Student: What surface does the binder cover on our target, the 5'-nucleotidase YjjG from Flavobacteriaceae?

Tutor: A mostly helical one, mixing aromatic and aliphatic side chains with polar and charged ones. All the structures and binding effects we discuss are computed, and none is measured.

Student: The target sequence, possibly just one domain of the enzyme, is: MKIKNITDVFFDLDHTLWDFDKNSALTFEKIFEINKIEVEINKFLDIYLPINLNYWKLYREDKVSKETLRFGRLNDAFLALEVEVNREVIDKLSDDYIEHLSSFNHLFDNTFEILDYLNETTVYIL

The starting minibinder, 64 residues long, is: MPDWMKELKSLLKKLLKEAADKDGSKKDFEDAFDELEKIADKHKGNPVARFAADIAEKIYENIA

Folding the sequences together gives this model.
């Protein structure tokens, strides 16, 4: 952990939040390559992201099961792209996506290490 | 690391785990989220609390 001044801390926090979003997008790119899904990733994400938010809203409202959320957000996005992906492949994509999300643990550990250092050393402005 | 910071880190990892787990419990997810927000509010102004709350909200809204 190498924090040199308050400005570095501020940039590190912003980068961590940006990397969190970027890491999710890179995960989709990787799992599509592994599963031989030929879609333009930016096109997929433009359609997928609002669908995903709506499924999470419905899930919080008890209107869909978690299983329906995990399948439906991918299936609906592929249908909108007019790409046929069968159930078994969608289920594998969902499992692969979730597996790669677990890598965020190292991101959390690094960020908490930086923040703990700041909490111990000096007052700073955020 | 103070105990409340360790708890925030543990709660963030639990949120991601419950969101990612196909067998994950909605109740356990919501309980962890509520507890995280409670601790973060008690320590508002601290950058650890702000970061933890921001990430928890991203998980809650759009990452699983």
């Amino acid at each position: 952990m190498k924090i040199k001044n308050i400005t570095d801390v501020f940039f590190d926090l912003d980068h961590t939040l940006w990397d969190f979003d970027k890491n999710s997008a890179l995960t989709f790119e990787k799992i599509f390559e592994i599963n031989k899904i030929e879609v333009e990733i930016n096109k997929f994400l433009d359609i997928y992201l609002p669908i995903n938010l709506n499924y999470w809203k419905l899930y919080r409202e008890d209107k869909v099961s978690k299983e329906t959320l995990r399948f439906g957000r991918l299936n609906d996005a592929f249908l909108a792209l007019e790409v046929e992906v069968n159930r078994e492949v969608i289920d594998k994509l969902s499992d692969d996506y979730i597996e790669h999300l677990s890598s965020f643990n190292h991101l959390f550990d690094n960020t908490f290490e930086i923040l703990d250092y700041l909490n111990e050393t000096t007052v700073y402005i955020l | 690391m103070p105990d409340w910071m360790k708890e925030l880190k543990s709660l963030l990892k639990k949120l991601l785990k419950e969101a990612a787990d196909k067998d994950g419990s909605k109740k356990d997810f919501e309980d962890a989220f509520d507890e995280l927000e409670k601790i973060a509010d008690k320590h508002k102004g601290n950058p650890v609390a702000r970061f933890a709350a921001d990430i928890a909200e991203k998980i809650y809204e759009n990452i699983a």

The first round mutates the binder with K22W+K26W+I63V. What happens?

Tutor: Predicted binding is about the same. The starting design has no reliable placement on the target, and neither has this variant, with tryptophans in a loop and helix 2 and a smaller side chain near the C-terminus. The start remains the working design.

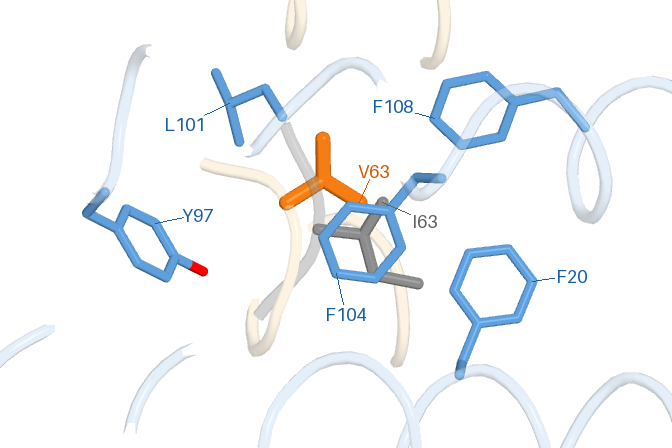
I63V near target Phe20, Tyr97, Leu101 and Phe104, with the old binder laid onto the new pose, the old side chain gray, the new one orange and target residues blue. Each close-up shows one of several predicted models, with close polar atoms joined by dashes; the text follows the consensus of the predictions, so the two can differ.

Student: What about N62G?

Tutor: The modelled interface improves greatly. The binder now takes a defined position, and its Gly62, in the C-terminal loop, makes a backbone hydrogen bond to target Asn52. Glycine has no side chain and allows unusual backbone angles, which may let this loop approach the target. This becomes the working design.

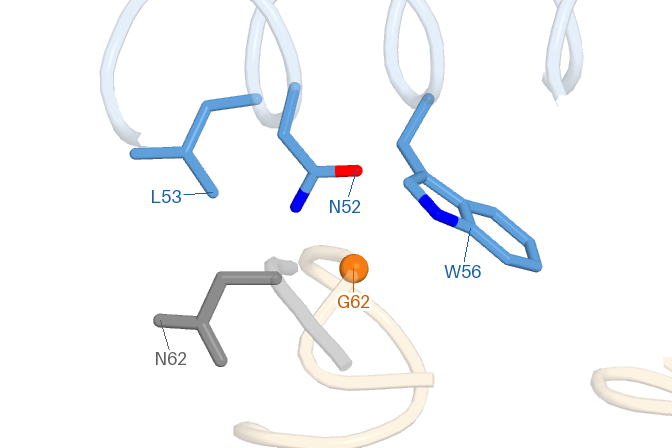
N62G with target Asn52, Leu53 and Trp56.

Student: And M5Q+K58R+A64V on top of that?

Tutor: It is predicted to bind far worse, with no dependable pose. In the working design, binder Met5 in helix 1 rests against target Asp116, and the terminal Ala64 has a backbone hydrogen bond with target Arg73. Binder Lys58 in helix 3 touches target Leu17 and Phe20 and forms a salt bridge with target Asp21. Any of the mutations could be responsible.

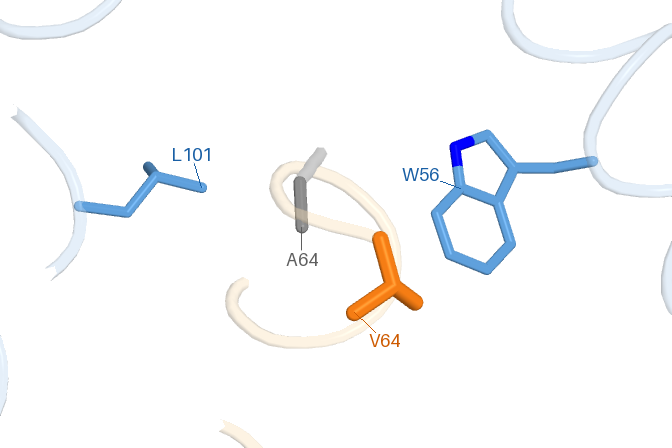
A64V near target Trp56 and Leu101, with the variant laid onto the earlier pose.

Student: How does K13R+L16D+E30D fare?

Tutor: It is far inferior by the score and loses its defined position. Binder Leu16 in helix 1 normally nestles against target Leu101, Phe104 and Phe108, so the cost of burying an aspartate there is a likely cause. But the round also alters binder Lys13, which pairs with target Asp109, and Glu30, which only grazes target Arg60.

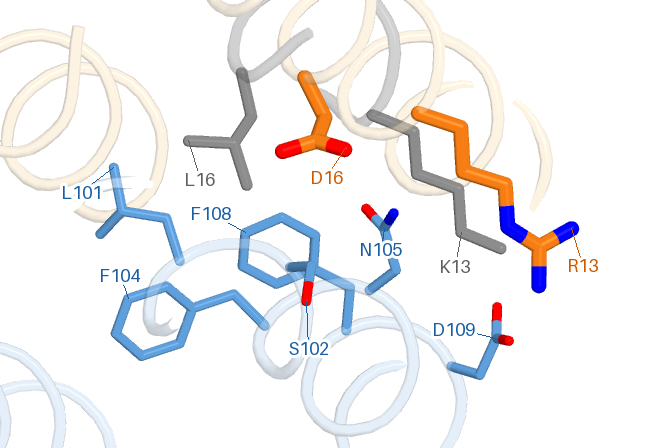
L16D and K13R near target Leu101, Phe104, Phe108 and Asp109, with the variant laid onto the earlier pose.

Student: Next is A20L+R50I+A64V.

Tutor: The score is essentially level, so the working design stays. Binder Leu20 adds contact with target Leu101, and Val64 reaches target Phe20 and Trp56. Meanwhile binder position 50 lets go of target Phe10, and Lys58 loses its salt bridge, so gains and losses may cancel. Valine is evidently tolerable at 64, at least in this combination.

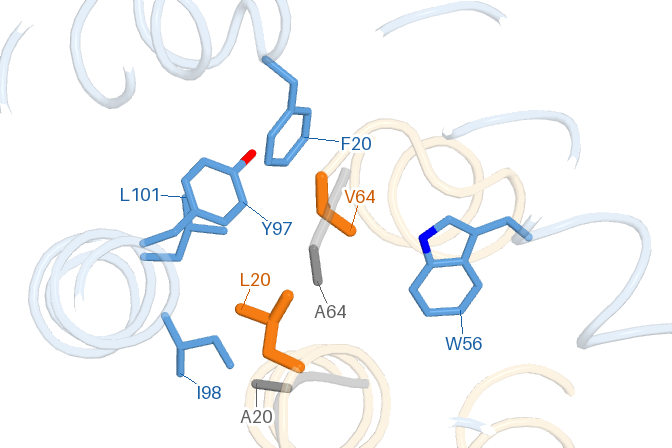
A64V and A20L with target Phe20, Trp56, Ile98 and Leu101.

Student: What does M5L+E30Y+G62L do?

Tutor: Predicted binding is much weaker, and the placement becomes uncertain. Leucine restores a side chain where binder Gly62 bonds to target Asn52, which makes it a suspect. The mutations at binder Met5, by target Asp116, and Glu30, by target Arg60, could also contribute.

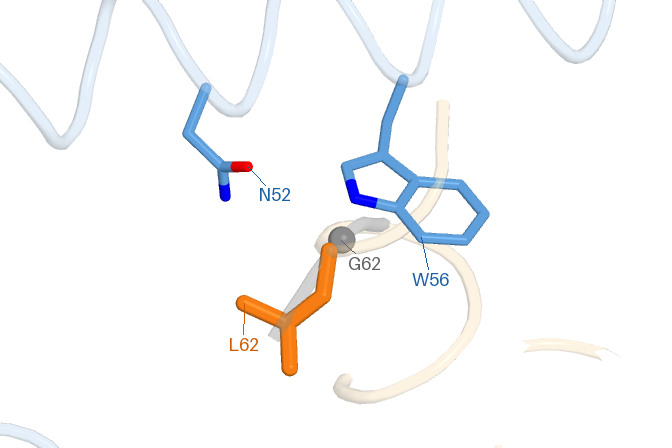
G62L near target Asn52 and Trp56, with the variant laid onto the earlier pose.

Student: And G62V alone?

Tutor: That is computed to be highly unfavorable, and this single mutation is enough to lose the pose. Designs with asparagine, leucine or valine at binder position 62 all fail to settle. I infer that the approach to target Asn52 needs glycine's small size, its backbone freedom, or both.

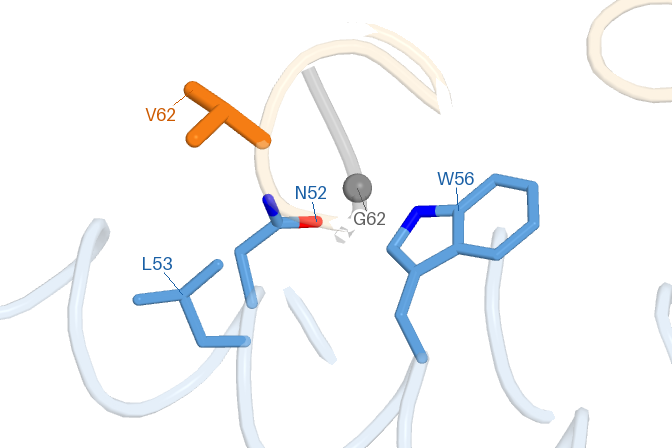
G62V near target Asn52, Leu53 and Trp56, with the variant laid onto the earlier pose.

Student: What about L12K+S25D+A64M?

Tutor: The modelled interface deteriorates sharply, leaving no trustworthy arrangement. Binder Leu12 in helix 1 lies against target Phe108 and Phe112, probably a poor place for lysine's charge. Binder Ser25 only brushes target Tyr59, and Ala64 meets target Arg73 through a backbone hydrogen bond, but neither of those mutations can be cleared.

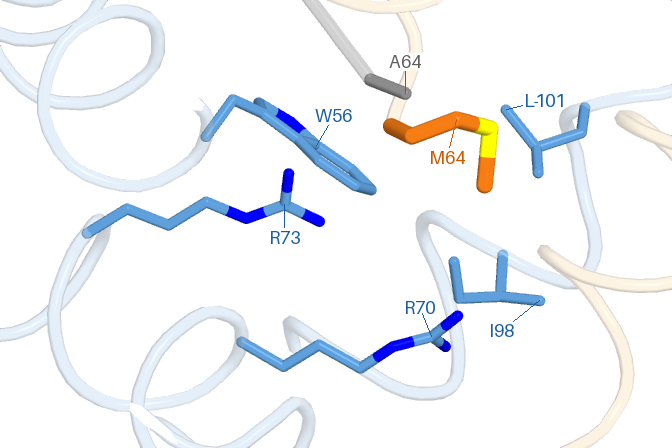
A64M with target Trp56, Arg70, Arg73 and Leu101.

Student: Then L16E+E18Y+D21L?

Tutor: This variant is predicted to bind much worse and cannot be placed reliably. Again an acid replaces binder Leu16 at the hydrophobic patch around target Phe104 and Phe108, consistent with that patch rejecting charge. Binder Glu18 and Asp21 make backbone hydrogen bonds with target Lys66, and removing their negative charges near a lysine may hurt too.

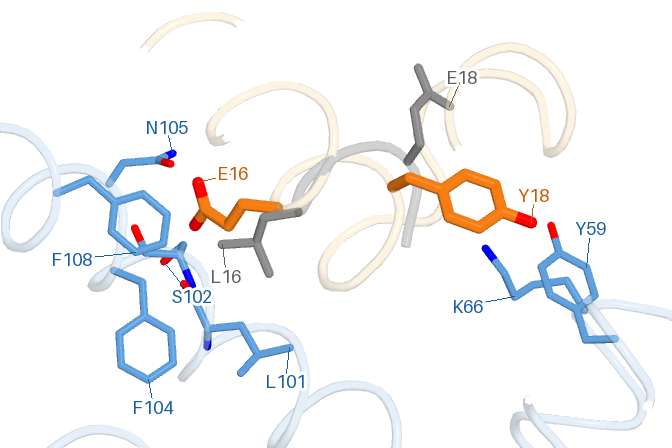
L16E and E18Y near target Lys66, Leu101, Phe104 and Phe108, with the variant laid onto the earlier pose.

Student: How about K9E+K22Q+E61Y?

Tutor: It is markedly inferior by the score. Binder Lys9 in helix 1 forms a salt bridge with target Asp109. Glutamate instead brings like charges together, a plausible penalty despite a new hydrogen bond to that residue's backbone. Binder Gln22 gives up a salt bridge with target Asp95 but escapes repulsion from target Arg70, while Tyr61 leans on target Arg60. Binder Met5 and Leu16 also lose contacts.

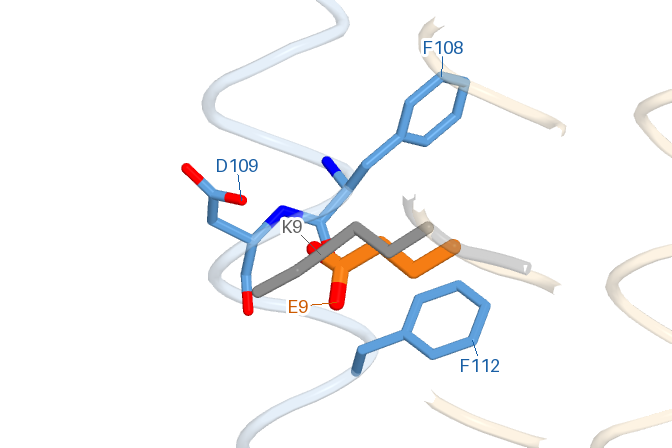
K9E with target Phe108, Asp109 and Phe112.

Student: What does Y60Q do by itself?

Tutor: Predicted binding is far weaker. Binder Tyr60 in helix 3 both lies against target Arg60 and makes a backbone hydrogen bond with it. Glutamine keeps only the hydrogen bond, and binder Lys26 and Phe29 lose their contacts with target Asp62 and Trp56, respectively. An aromatic ring suits arginine's flat, charged group and may also steady neighboring helix 2.

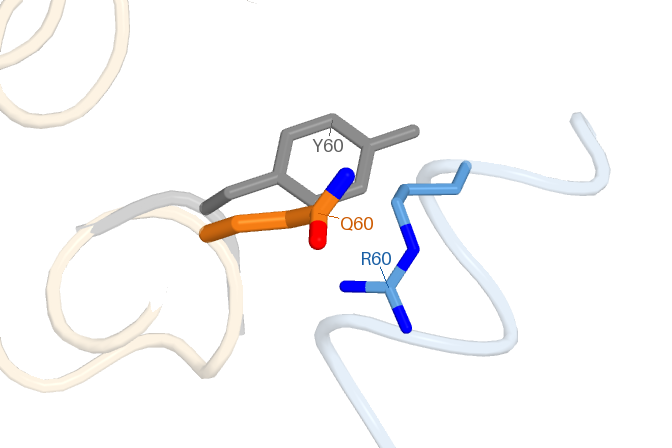
Y60Q with target Arg60.

Student: And V48Y+I55Y+Y60D?

Tutor: The combination is computed to be very unfavorable. Aspartate also removes the ring from target Arg60 and gains no salt bridge. Further back along helix 3, binder Tyr48 loses valine's contact with target Leu115, and Tyr55 trades target Leu17 and Phe108 for Phe20. The start of the binder slips off target Phe112 and Asp116, so the larger rings may be crowding it.

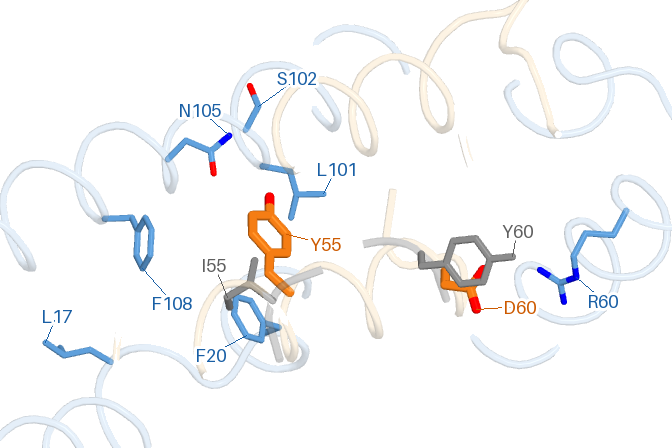
I55Y and Y60D with target Leu17, Phe20, Arg60 and Phe108.

Student: What comes of M1N+K9L+R50M?

Tutor: The modelled interface deteriorates substantially, and the binder shifts. Its Leu9 now meets target Leu118 and Asn119, whereas lysine held Asp109 and Phe112. Binder position 1 leaves target Phe112 and Asp116, and position 50 leaves target Phe10. Losing the salt bridge might let helix 1 slide, though this round cannot isolate that.

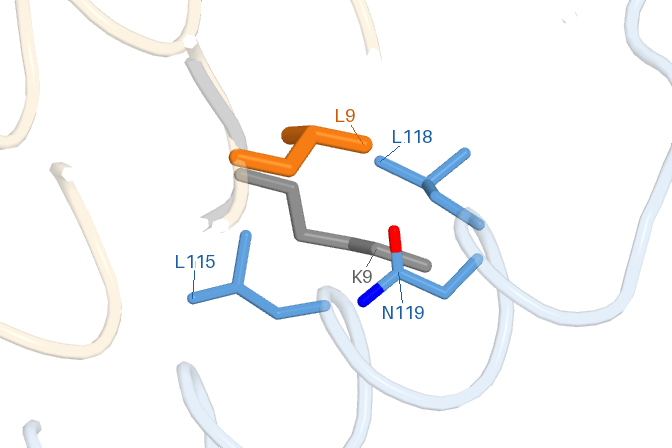
K9L with target Leu115, Leu118 and Asn119, with the old binder laid onto the new pose.

Student: And K9F alone?

Tutor: It is predicted to bind far worse, with no clear pose. A ring might seem a good neighbor for target Phe112, but lysine already touches that residue while pairing with target Asp109. Glutamate, leucine and phenylalanine all lack the positive charge, which suggests that it matters here.

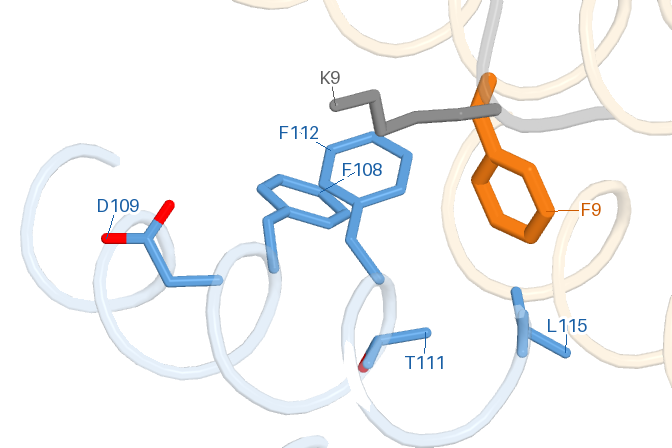
K9F with target Phe108, Asp109 and Phe112.

Student: Next comes F29W+I55M+A64L.

Tutor: Predicted binding is stronger, and this becomes the working design. Binder Trp29 in helix 2 keeps target Trp56 and extends to Tyr59 and Arg60. Binder Met55 keeps target Phe108 and exchanges Leu17 for Phe20. Binder Leu64 reaches target Phe20 and Phe104, its backbone hydrogen bond switching from target Arg73 to Tyr97. Fuller coverage of the aromatic surface seems to outweigh losses such as the binder's Lys58 salt bridge, but no single mutation can take the credit.

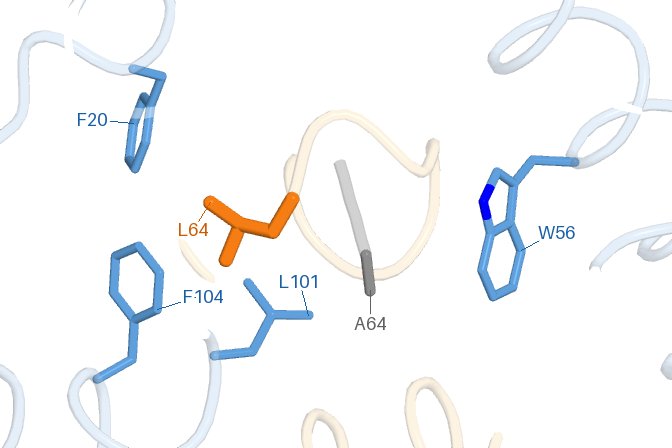
A64L with target Phe20, Trp56, Leu101 and Phe104.

Student: What does F51K do to that design?

Tutor: It is computed to be strongly unfavorable. Binder Phe51 in helix 3 sits among target Phe10, Phe108, Thr111, Phe112 and Leu115. Lysine retains Leu115, touches target Trp18 and finds a salt bridge with target Asp14, but abandons the rest. The charge pair apparently cannot replace a ring filling this largely hydrophobic pocket.

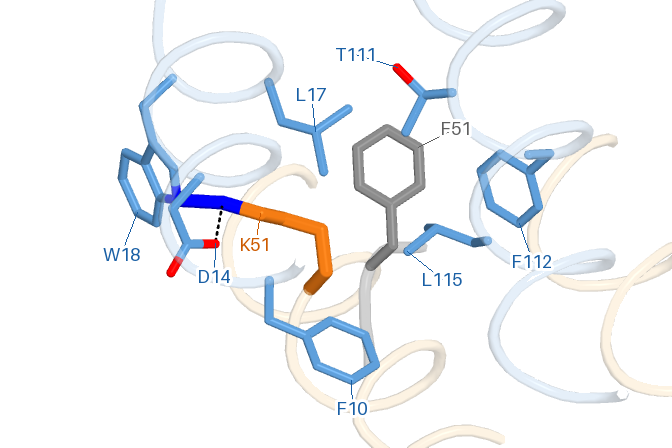
F51K with target Phe10, Asp14, Trp18, Phe112 and Leu115.

Student: And K22Q on its own?

Tutor: Predicted binding hardly changes, and the mutation is not kept. Lysine and glutamine both rest against target Arg70 from this binder loop, so the charge seems dispensable. That points toward K9E or E61Y as the trouble in the earlier round with K22Q, although the working design has since changed.

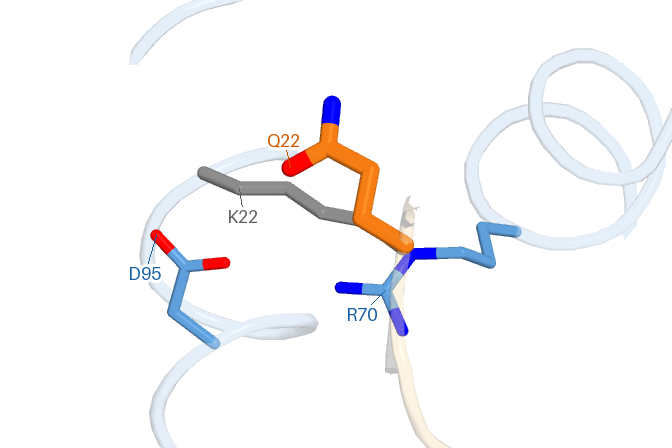
K22Q with target Arg70 and Asp95.

Student: How does G24Q+R50W+M55W turn out?

Tutor: It is far inferior by the score, and the pose moves. Binder Trp50 gains target Phe10, but Trp55 loses methionine's contact with target Phe20, and binder Lys9 loses its close contact with target Asp109. The tryptophans may be too bulky for helix 3 to seat as before. Binder Gln24 only skims target Lys66, though replacing a loop glycine could matter too.

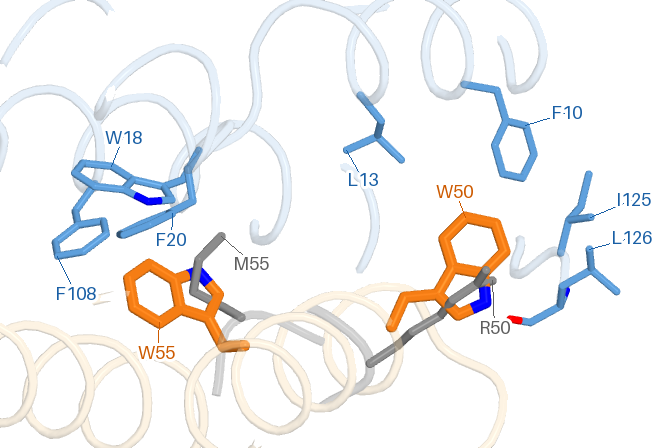
M55W and R50W with target Phe10, Trp18, Phe20 and Phe108.

Student: What about E61A?

Tutor: The modelled interface is about as good as before, so the working design stands. Binder Glu61 makes only glancing contact with target Leu53, Trp56 and Arg60, and alanine shows a backbone hydrogen bond to Arg60. The glutamate side chain appears to contribute little.

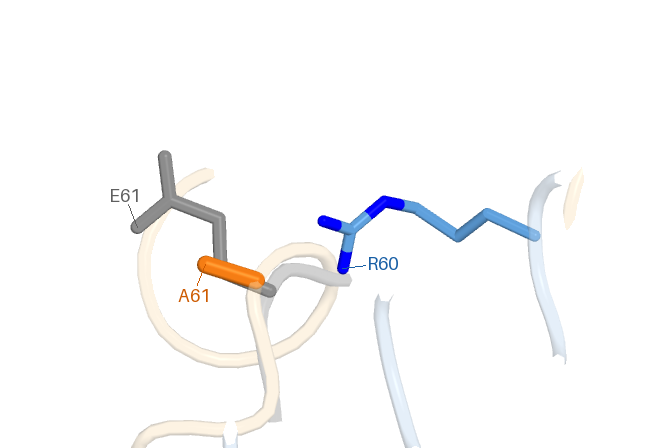
E61A with target Arg60.

Student: Which design is best overall?

Tutor: The one carrying F29W+I55M+N62G+A64L. It is predicted to bind far better than the start, with a confidently modelled interface.

Its sequence is: MPDWMKELKSLLKKLLKEAADKDGSKKDWEDAFDELEKIADKHKGNPVARFAADMAEKIYEGIL

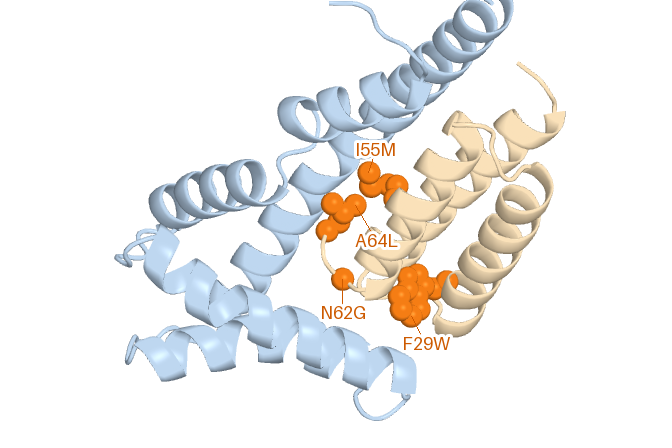
The final complex, with the target pale blue, the binder pale orange and side chains that differ from the start as orange spheres.

Student: So what does this target want from a binder?

Tutor: The predictions favor hydrophobic coverage of its aromatic surface, flanked by well-placed polar contacts. Single mutations give the clearest evidence, and they support binder Gly62 beside target Asn52, Phe51 in the pocket around target Phe10, Phe108 and Phe112, Tyr60 against target Arg60, and a positive Lys9 opposite target Asp109.

Combined mutations give more tentative support to leucines at binder positions 12 and 16 over target Phe108, a broad ring at 29 against target Trp56 and Tyr59, and flexible or medium-sized aliphatic side chains at 55 and 64 near target Phe20. Binder positions 22 and 61 look more forgiving.

The predictions argue against adding a side chain at binder position 62, removing the ring at 60 or the positive charge at 9, and putting a charge at 51. They also suggest avoiding charges at 12 and 16 and bulky aromatics at 55.